A tryptophan on a strand of sarcosine oxidase subunit gamma, from Sphingomonadaceae, marks the site studied here. Around it, the target mixes nonpolar surface with loops rich in polar and charged residues. All structures and outcomes below are computed, so each verdict reflects a prediction and not a measured affinity.

Target sequence: MADTWQAAAATVAVRECAPGPIATLRLRRPSADDLARIAALIGTALPTVPNRIADGAVRVVWIGPDEWLIIGDTAPNATIEAAATDAAAALCVSVGDGRCIFEATGPDAAELLAKATSIDLHPAVFTEAMSAMTLFAQVNAIVDRPPGLDGFRLIFDVSVRDYLCRWFGDAVVEFG

Starting minibinder: GLREYRLEIVRIKQGEIAGLKQKLDAAIAAGDDSDEAEDTKAEHRFFIAQTEVQLSLVQKALQ

Predicted starting complex, target first:
């Protein structure tokens, strides 16, 4: 099942991507040792700086206070939860089936996305080490720049997929 | 052009920060020590910090 939705114009393309393994990790009052144990298990640090991601064995996006998105295949969720021995609570939940993902690529990708969000996405401002949670086309998105992609990844709740396909399909038309 | 787009982003981000700070101030003033109230304040602080970074970066790009 490789065929998914896409739309393209002369200077920009948008395609839907299979979500793959994605989990949310939420901790209550974790210690620094909890974060270090989890980082060792998943092979990637848990960022604690705004708009920051970490790349390692998986990609980790900081999405809230003591809350992360873990993108990629890694330790079982229960094993990750168990490593947070000092925290008052730990919850790691697989969410990939509940997300839809788009990649916008090409020289006009930032200008396409600028039509729908109030984040300056030009590469000098929005680097590969950054992520943001924002409204995009009036729905919530997580935006980042995967390594090696000439463009941006946008992660949404799956319920808005058809709306976004229509939005992107209309939006690319002016780019040729 | 790009400059006018960035100036609009500055206005939007300043408004977002002000609204979030107002919500945080109200949550602090409420004096609720529950875990839920602490989570709400933490969320406001998180989004204030994220938005302040975004504002700072676009302001630097305008210089």
């Amino acid at each position: 099942m490789a065929d998914t939705w896409q739309a393209a114009a002369a200077t920009v393309a948008v395609r839907e991507c299979a979500p793959g393994p994605i989990a949310t990790l939420r901790l209550r009052r974790p210690s620094a040792d909890d974060l270090a144990r989890i980082a060792a298990l998943i092979g990637t640090a848990l960022p604690t700086v705004p708009n920051r991601i970490a790349d390692g064995a998986v990609r980790v996006v900081w999405i809230g206070p003591d809350e992360w998105l873990i993108i990629g295949d890694t330790a079982p969720n229960a094993t990750i939860e168990a490593a947070a021995t000092d925290a008052a609570a730990a919850l790691c939940v697989s969410v990939g089936d509940g997300r839809c993902i788009f990649e916008a690529t090409g020289p006009d990708a930032a200008e396409l996305l600028a039509k729908a969000t109030s984040i300056d996405l030009h590469p000098a401002v929005f680097t590969e080490a950054m992520s943001a949670m924002t409204l995009f086309a009036q729905v919530n998105a997580i935006v980042d720049r995967p390594p090696g992609l000439d463009g941006f990844r946008l992660i949404f709740d799956v319920s808005v997929r058809d709306y976004l396909c229509r939005w992107f399909g209309d939006a690319v038309v002016e780019f040729g | 052009g790009l400059r006018e787009y960035r100036l609009e982003i500055v206005r939007i981000k300043q408004g977002e920060i002000a609204g979030l700070k107002q919500k945080l101030d109200a949550a602090i003033a409420a004096g609720d020590d529950s875990d839920e109230a602490e989570d709400t304040k933490a969320e406001h602080r998180f989004f204030i910090a994220q938005t302040e970074v975004q504002l700072s970066l676009v302001q630097k790009a305008l210089q």

The binder's first helix lies along the target's Ser118 to Asp120 loop. Its second helix sets Phe46 against the target's Trp62 and also reaches the target's Arg28, Asn51 and Met133. Each candidate makes substitutions in the running best, initially the starting binder, and is compared with it.

## Candidate 1: V53D

What would you expect if V53D were applied to the binder?

Prediction: Expect stronger binding, probably. On the second helix, Val53 rests against the target's Pro50 and Asn51. Aspartate instead hydrogen-bonds to that asparagine and forms a salt bridge with the target's Arg52, while the binder's Gln54 and the backbone of its Gln50 also gain hydrogen bonds to Asn51. A short acidic side chain seems to suit this polar, positively charged loop. V53D is carried forward.

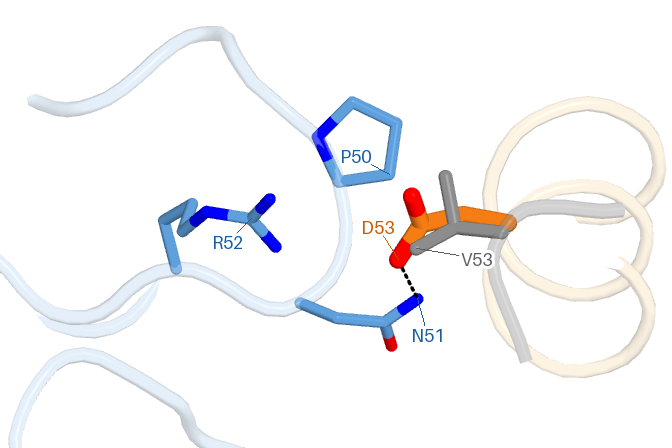
V53D, with the old side chain in gray, the new one in orange and the target's Pro50, Asn51 and Arg52 in blue. The close-ups each come from a single predicted structure, whose polar contacts are dashed; the text follows the consensus of the predictions, so the two can differ.

## Candidate 2: Y5R and E8R

Is the pair Y5R and E8R expected to enhance or reduce affinity?

Prediction: It is expected to enhance affinity. On the first helix, Tyr5 contacts the target's Ala114 and hydrogen-bonds to the target backbone at Thr117 and Ile119. Arginine keeps the Ala114 contact and trades those bonds for a salt bridge with the target's Glu111. Binder position 8 makes no lasting contact before or after. The new bridge is a plausible cause, but neither substitution is tested alone. Both are kept.

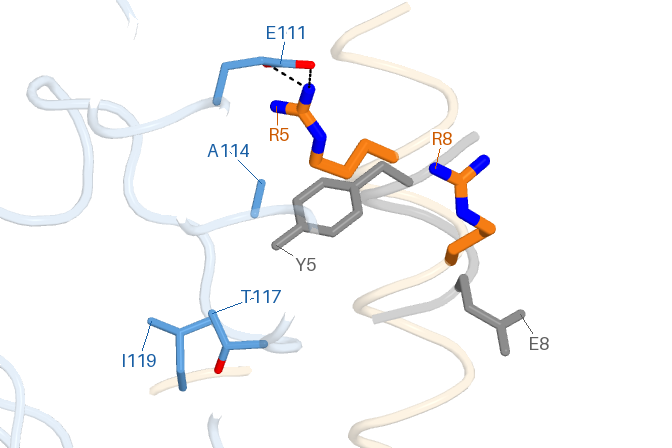
Y5R and E8R, shown with the target's Glu111, Ala114, Thr117 and Ile119.

## Candidate 3: T51K

Could T51K boost binding to the target?

Prediction: Yes, it likely boosts binding. Neither threonine nor lysine at this second-helix position steadily touches the target. The binder's neighboring Gln50, however, gains contact with the target's Pro50 and a hydrogen bond to the backbone of the target's Asn51, so the benefit may be indirect. T51K joins the running best.

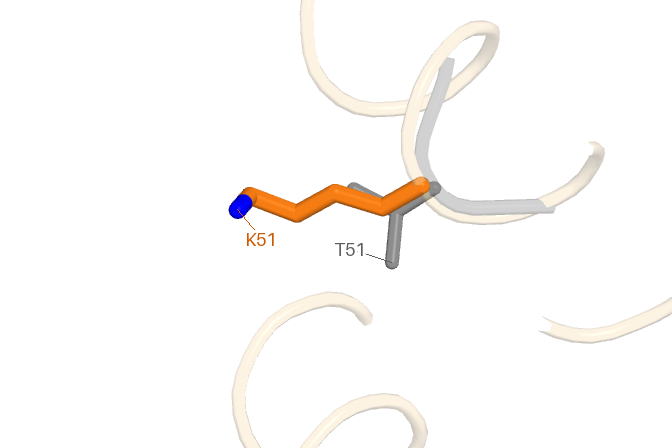
T51K, with no target residue near enough to be drawn.

## Candidate 4: I9V and V58A

Does the variant with I9V and V58A gain or lose affinity compared with the running best?

Prediction: It loses much of its modelled affinity. Ile9, on the first helix, lies across the target's Ser118, Ile119 and Asp120, and Val58, on the second, meets the same aspartate. With both trimmed, the binder cannot be placed reliably. Lost packing around this loop may be responsible, though the share of each substitution is unknown. Both are dropped.

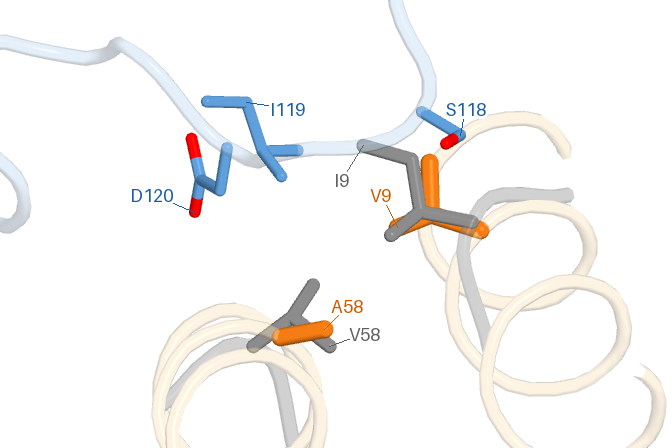
I9V and V58A laid onto the earlier design's pose, with the target's Ser118, Ile119 and Asp120.

## Candidate 5: D39E

What would you expect from making D39E in the binder?

Prediction: Expect weaker binding, most likely. Asp39, on the second helix, forms a salt bridge with the target's Arg28, whereas glutamate only grazes the target's Arg26. The binder's Glu43 settles against the target's Pro65, but the binder's Gln50 loses the contacts it gained with T51K. Since the charge is unchanged, the extra length probably misplaces the carboxylate. Asp39 stays.

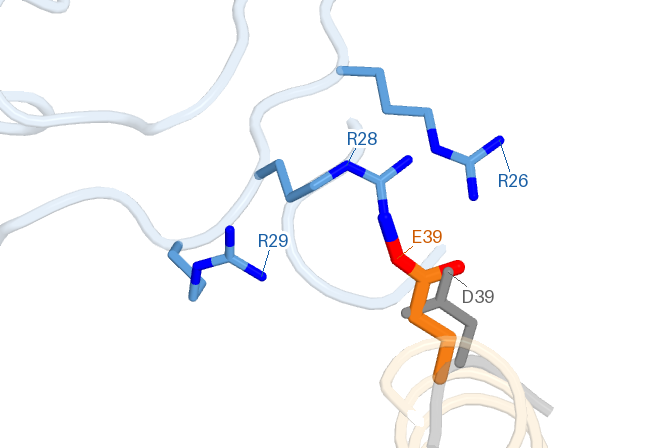
D39E, shown with the target's Arg26, Arg28 and Arg29.

## Candidate 6: V58F

Is V58F expected to be affinity-enhancing or affinity-reducing?

Prediction: It is expected to be strongly reducing. Val58 sits against the target's Asp120, and with phenylalanine there, no dependable binding arrangement emerges. A bulky ring may not fit beside this charged loop residue. Val58 is retained.

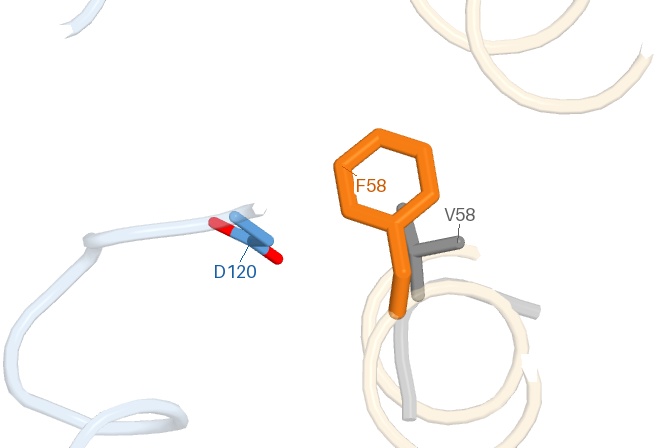
V58F laid onto the earlier design's pose, with the target's Asp120.

## Candidate 7: D39G and E43N

Could D39G together with E43N strengthen binding?

Prediction: No, the pair likely reduces binding sharply. In the running best, Asp39 pairs with the target's Arg28, and Glu43, a turn along the helix, brushes the target's Pro65. The variant's position on the target is uncertain. Glycine removes the bridging carboxylate and may loosen the helix, but asparagine also removes a negative charge and could contribute. Neither is kept.

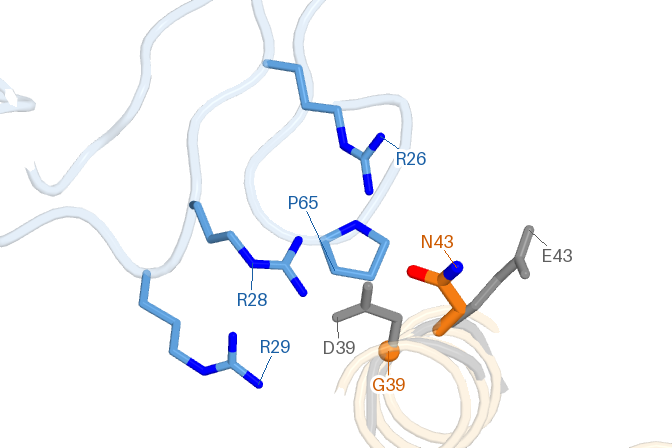
D39G and E43N laid onto the earlier design's pose, with the target's Arg26, Arg28, Arg29 and Pro65.

## Candidate 8: Q14E and Q50I

Does the binder gain or lose affinity with Q14E and Q50I?

Prediction: It is computed to lose a great deal. Gln14, on the first helix, has no stable target partner, while Gln50 touches the target's Pro50 and hydrogen-bonds with its Asn51. The variant yields no trustworthy complex. Isoleucine's side chain cannot hydrogen-bond, which makes Q50I a suspect, although Q14E is not ruled out. Both are discarded.

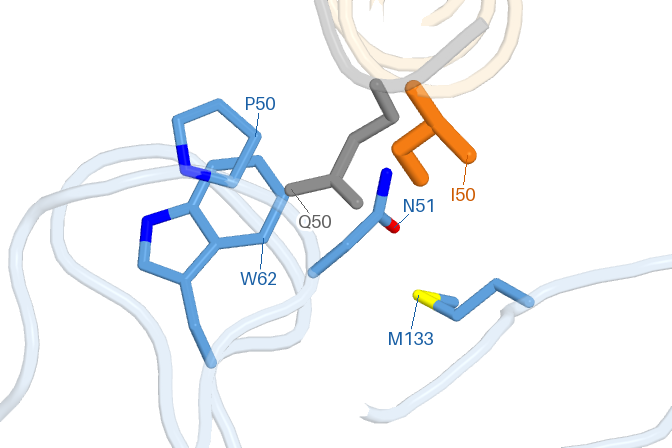
Q50I, shown with the target's Pro50, Asn51, Trp62 and Met133.

## Candidate 9: A49S

What would you expect if the binder carried A49S?

Prediction: Expect much weaker binding, probably. Ala49, on the second helix, only skims the target's Pro50, yet the serine variant has no reliable placement. So light a contact does not explain so large a loss, though serine's lower helix propensity might play a part. Ala49 stays.

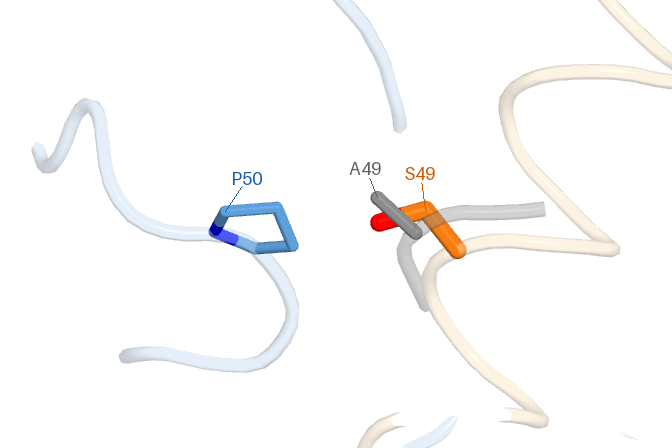
A49S, shown with the target's Pro50.

## Candidate 10: E16K and E43R

Are E16K and E43R together expected to raise or lower affinity?

Prediction: They are expected to lower it greatly. On the first helix, position 16 swaps a faint contact with the target's Ser118 for one with its Leu135. Arg43 lies more firmly on the target's Pro65 than Glu43 does and forms a salt bridge with the target's Glu67. Elsewhere, the binder's Ile9 loses the target's Ile119, and the binder's Gln50 loses the target's Pro50 and Asn51 backbone. A new salt bridge evidently need not improve the whole interface. The pair is dropped.

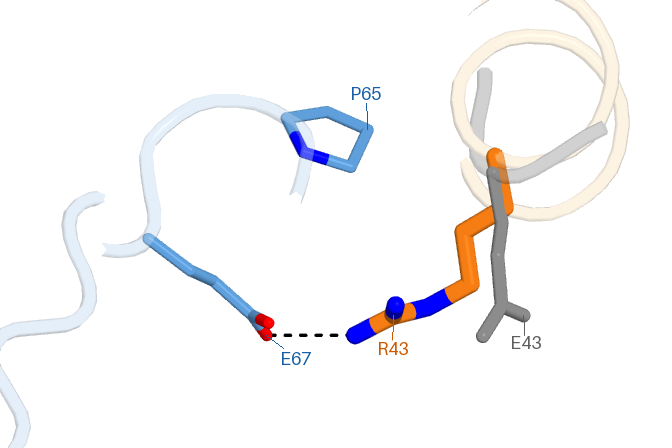
E43R, shown with the target's Pro65 and Glu67.

## Candidate 11: F46M

Could F46M tighten the binder's hold on the target?

Prediction: No, it likely weakens binding severely. Phe46 covers the target's Trp62, Ile63, Gly64 and Pro65, and with methionine the binder finds no convincing seat. Both side chains are nonpolar, so this patch appears to need the broad, rigid face of a ring. Phe46 is retained.

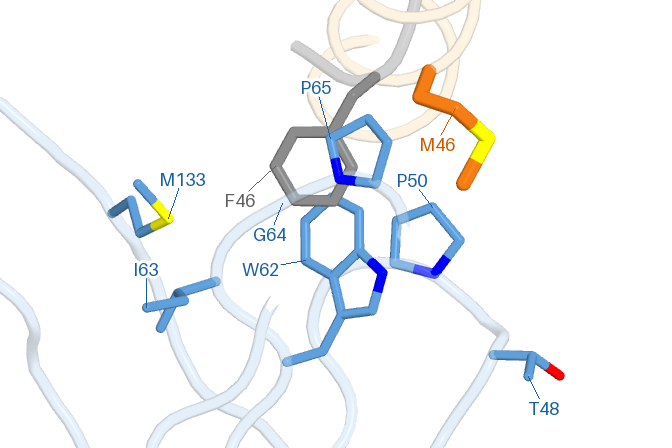
F46M, shown with target residues including Trp62, Ile63, Gly64 and Pro65.

## Candidate 12: D53F

Does the D53F variant gain or lose affinity relative to the running best?

Prediction: It suffers a large loss of predicted affinity. Asp53 touches the target's Pro50, hydrogen-bonds to its Asn51 and pairs with its Arg52. Phenylalanine adds bulk and can make neither polar interaction, which may be why the bound position becomes uncertain. Asp53 stays.

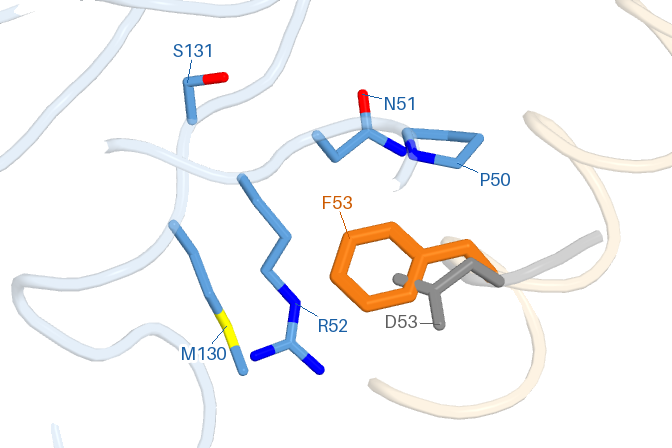
D53F, shown with the target's Pro50, Asn51, Arg52, Met130 and Ser131.

## Candidate 13: R8M

What would you expect if R8M were introduced?

Prediction: Expect roughly unchanged binding. Neither arginine nor methionine at this first-helix position holds a contact with the target, so the positive charge seems dispensable. The running best keeps Arg8.

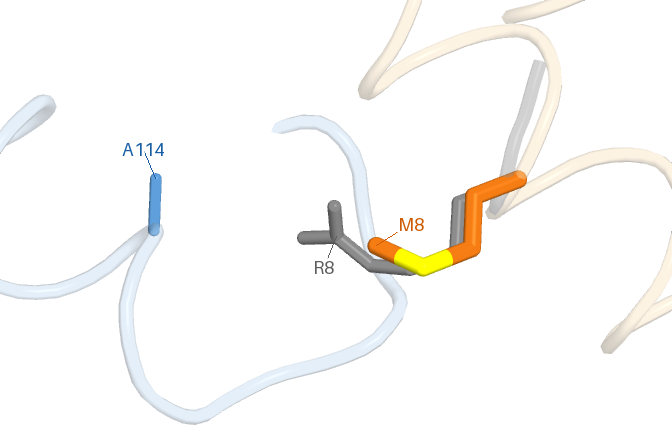
R8M, shown with the target's Ala114.

## Candidate 14: K13M and D53M

Is combining K13M with D53M expected to enhance or reduce affinity?

Prediction: It is expected to reduce affinity steeply. On the first helix, Lys13 hydrogen-bonds to the backbone of the target's Ser118, whereas methionine leans on the target's Ile119. Met53 gives up aspartate's hydrogen bond and salt bridge, scarcely reaching the target's Pro50 and Asn51. The binder's Gln50 gains a hydrogen bond to the target's Met133 backbone, but binder residues Ile9, Ile12 and Gln50 each lose packing. Lost polar contacts at either site could be the cause. Neither substitution is kept.

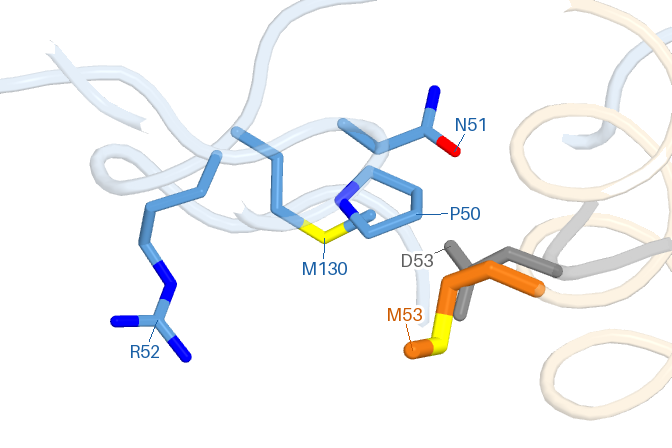
D53M, shown with the target's Pro50, Asn51, Arg52 and Met130.

## Candidate 15: F47W

Could F47W improve binding?

Prediction: No, binding likely stays level. Phenylalanine and tryptophan at this second-helix position both rest on the target's Met133. There seems to be room for the larger ring, but it finds no new partner. The running best keeps Phe47.

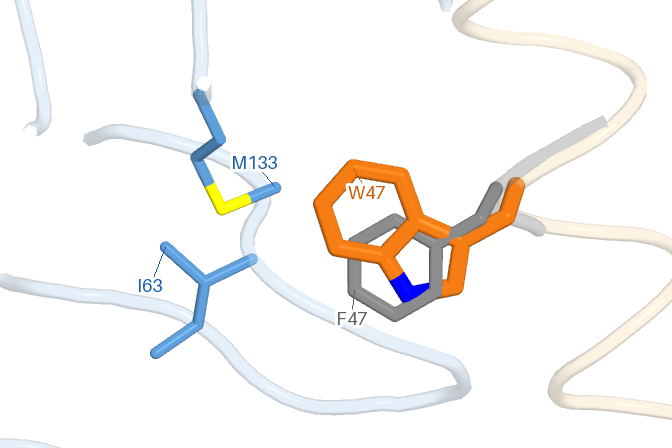
F47W, shown with the target's Ile63 and Met133.

## Candidate 16: R6N and D53E

Is affinity gained or lost with R6N and D53E?

Prediction: Much of the modelled affinity is lost. Arg6, on the first helix, forms a salt bridge with the target's Asp120, as Asp53 does with the target's Arg52. The variant cannot be positioned with confidence. Asparagine lacks arginine's charge and reach, and glutamate may be too long for its site, but these effects cannot be separated. Both are discarded.

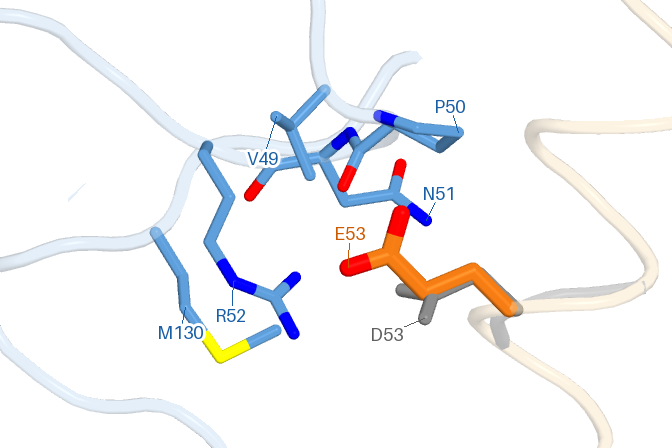
D53E laid onto the earlier design's pose, with target residues including Pro50, Asn51 and Arg52.

## Candidate 17: E16K

What would you expect if E16K were applied alone?

Prediction: Expect weaker binding, probably. Glu16 lightly touches the target's Ser118, while lysine has no steady partner. As in candidate 10, the binder's Ile9 and Gln50 lose contacts, suggesting a shift in how the binder sits. The loss is smaller than with that pair, so E43R probably adds harm there. Glu16 stays.

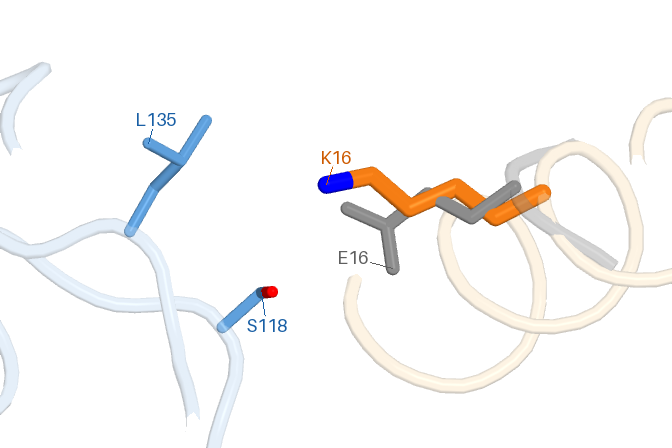
E16K, shown with the target's Ser118 and Leu135.

## What the predictions favor

The best design overall is candidate 3, which carries V53D, Y5R, E8R and T51K. Its interface is modelled with confidence, and it is predicted to bind far better than the starting binder.

Final sequence: GLRERRLRIVRIKQGEIAGLKQKLDAAIAAGDDSDEAEDTKAEHRFFIAQKEDQLSLVQKALQ

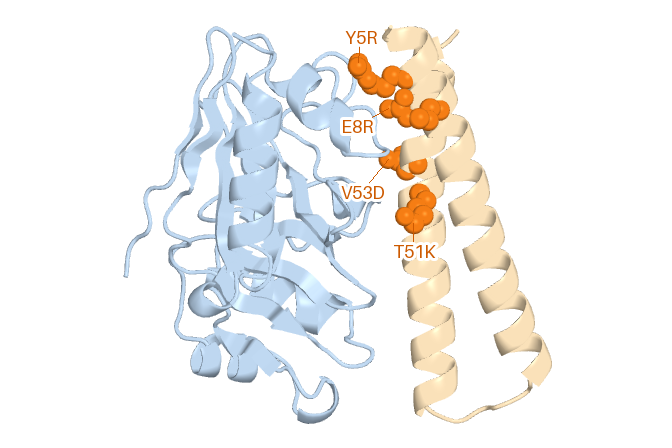
The final complex, with the target in pale blue, the binder in pale orange and side chains that differ from the start as orange spheres.

On the binder's first helix, the predictions favor arginines at positions 5 and 6, facing the target's Glu111 and Asp120. Nonpolar Ile9 and Ile12 lie on the target's Ser118 loop, and Lys13 donates a hydrogen bond to its backbone.

On the second helix, they favor an aromatic ring at position 46 over the target's Trp62 patch, and short acidic side chains at 39 and 53 for the target's Arg28 and Arg52. Glutamines at 50 and 54 engage the target's Asn51, while nonpolar Ala42, Leu57 and Val58 meet the target's Pro65, Met130 and Asp120, respectively. The binder's Lys51 helps without steady contact, position 47 accepts phenylalanine or tryptophan, and position 8 accepts arginine or methionine.

The predictions disfavor lengthening the binder's Asp39, replacing its Phe46 with methionine, and placing phenylalanine at 53 or 58. Paired substitutions that strip polar contacts or trim nonpolar ones also fare poorly. Even lightly touching positions call for care, since serine at 49 and lysine at 16 both lower predicted affinity.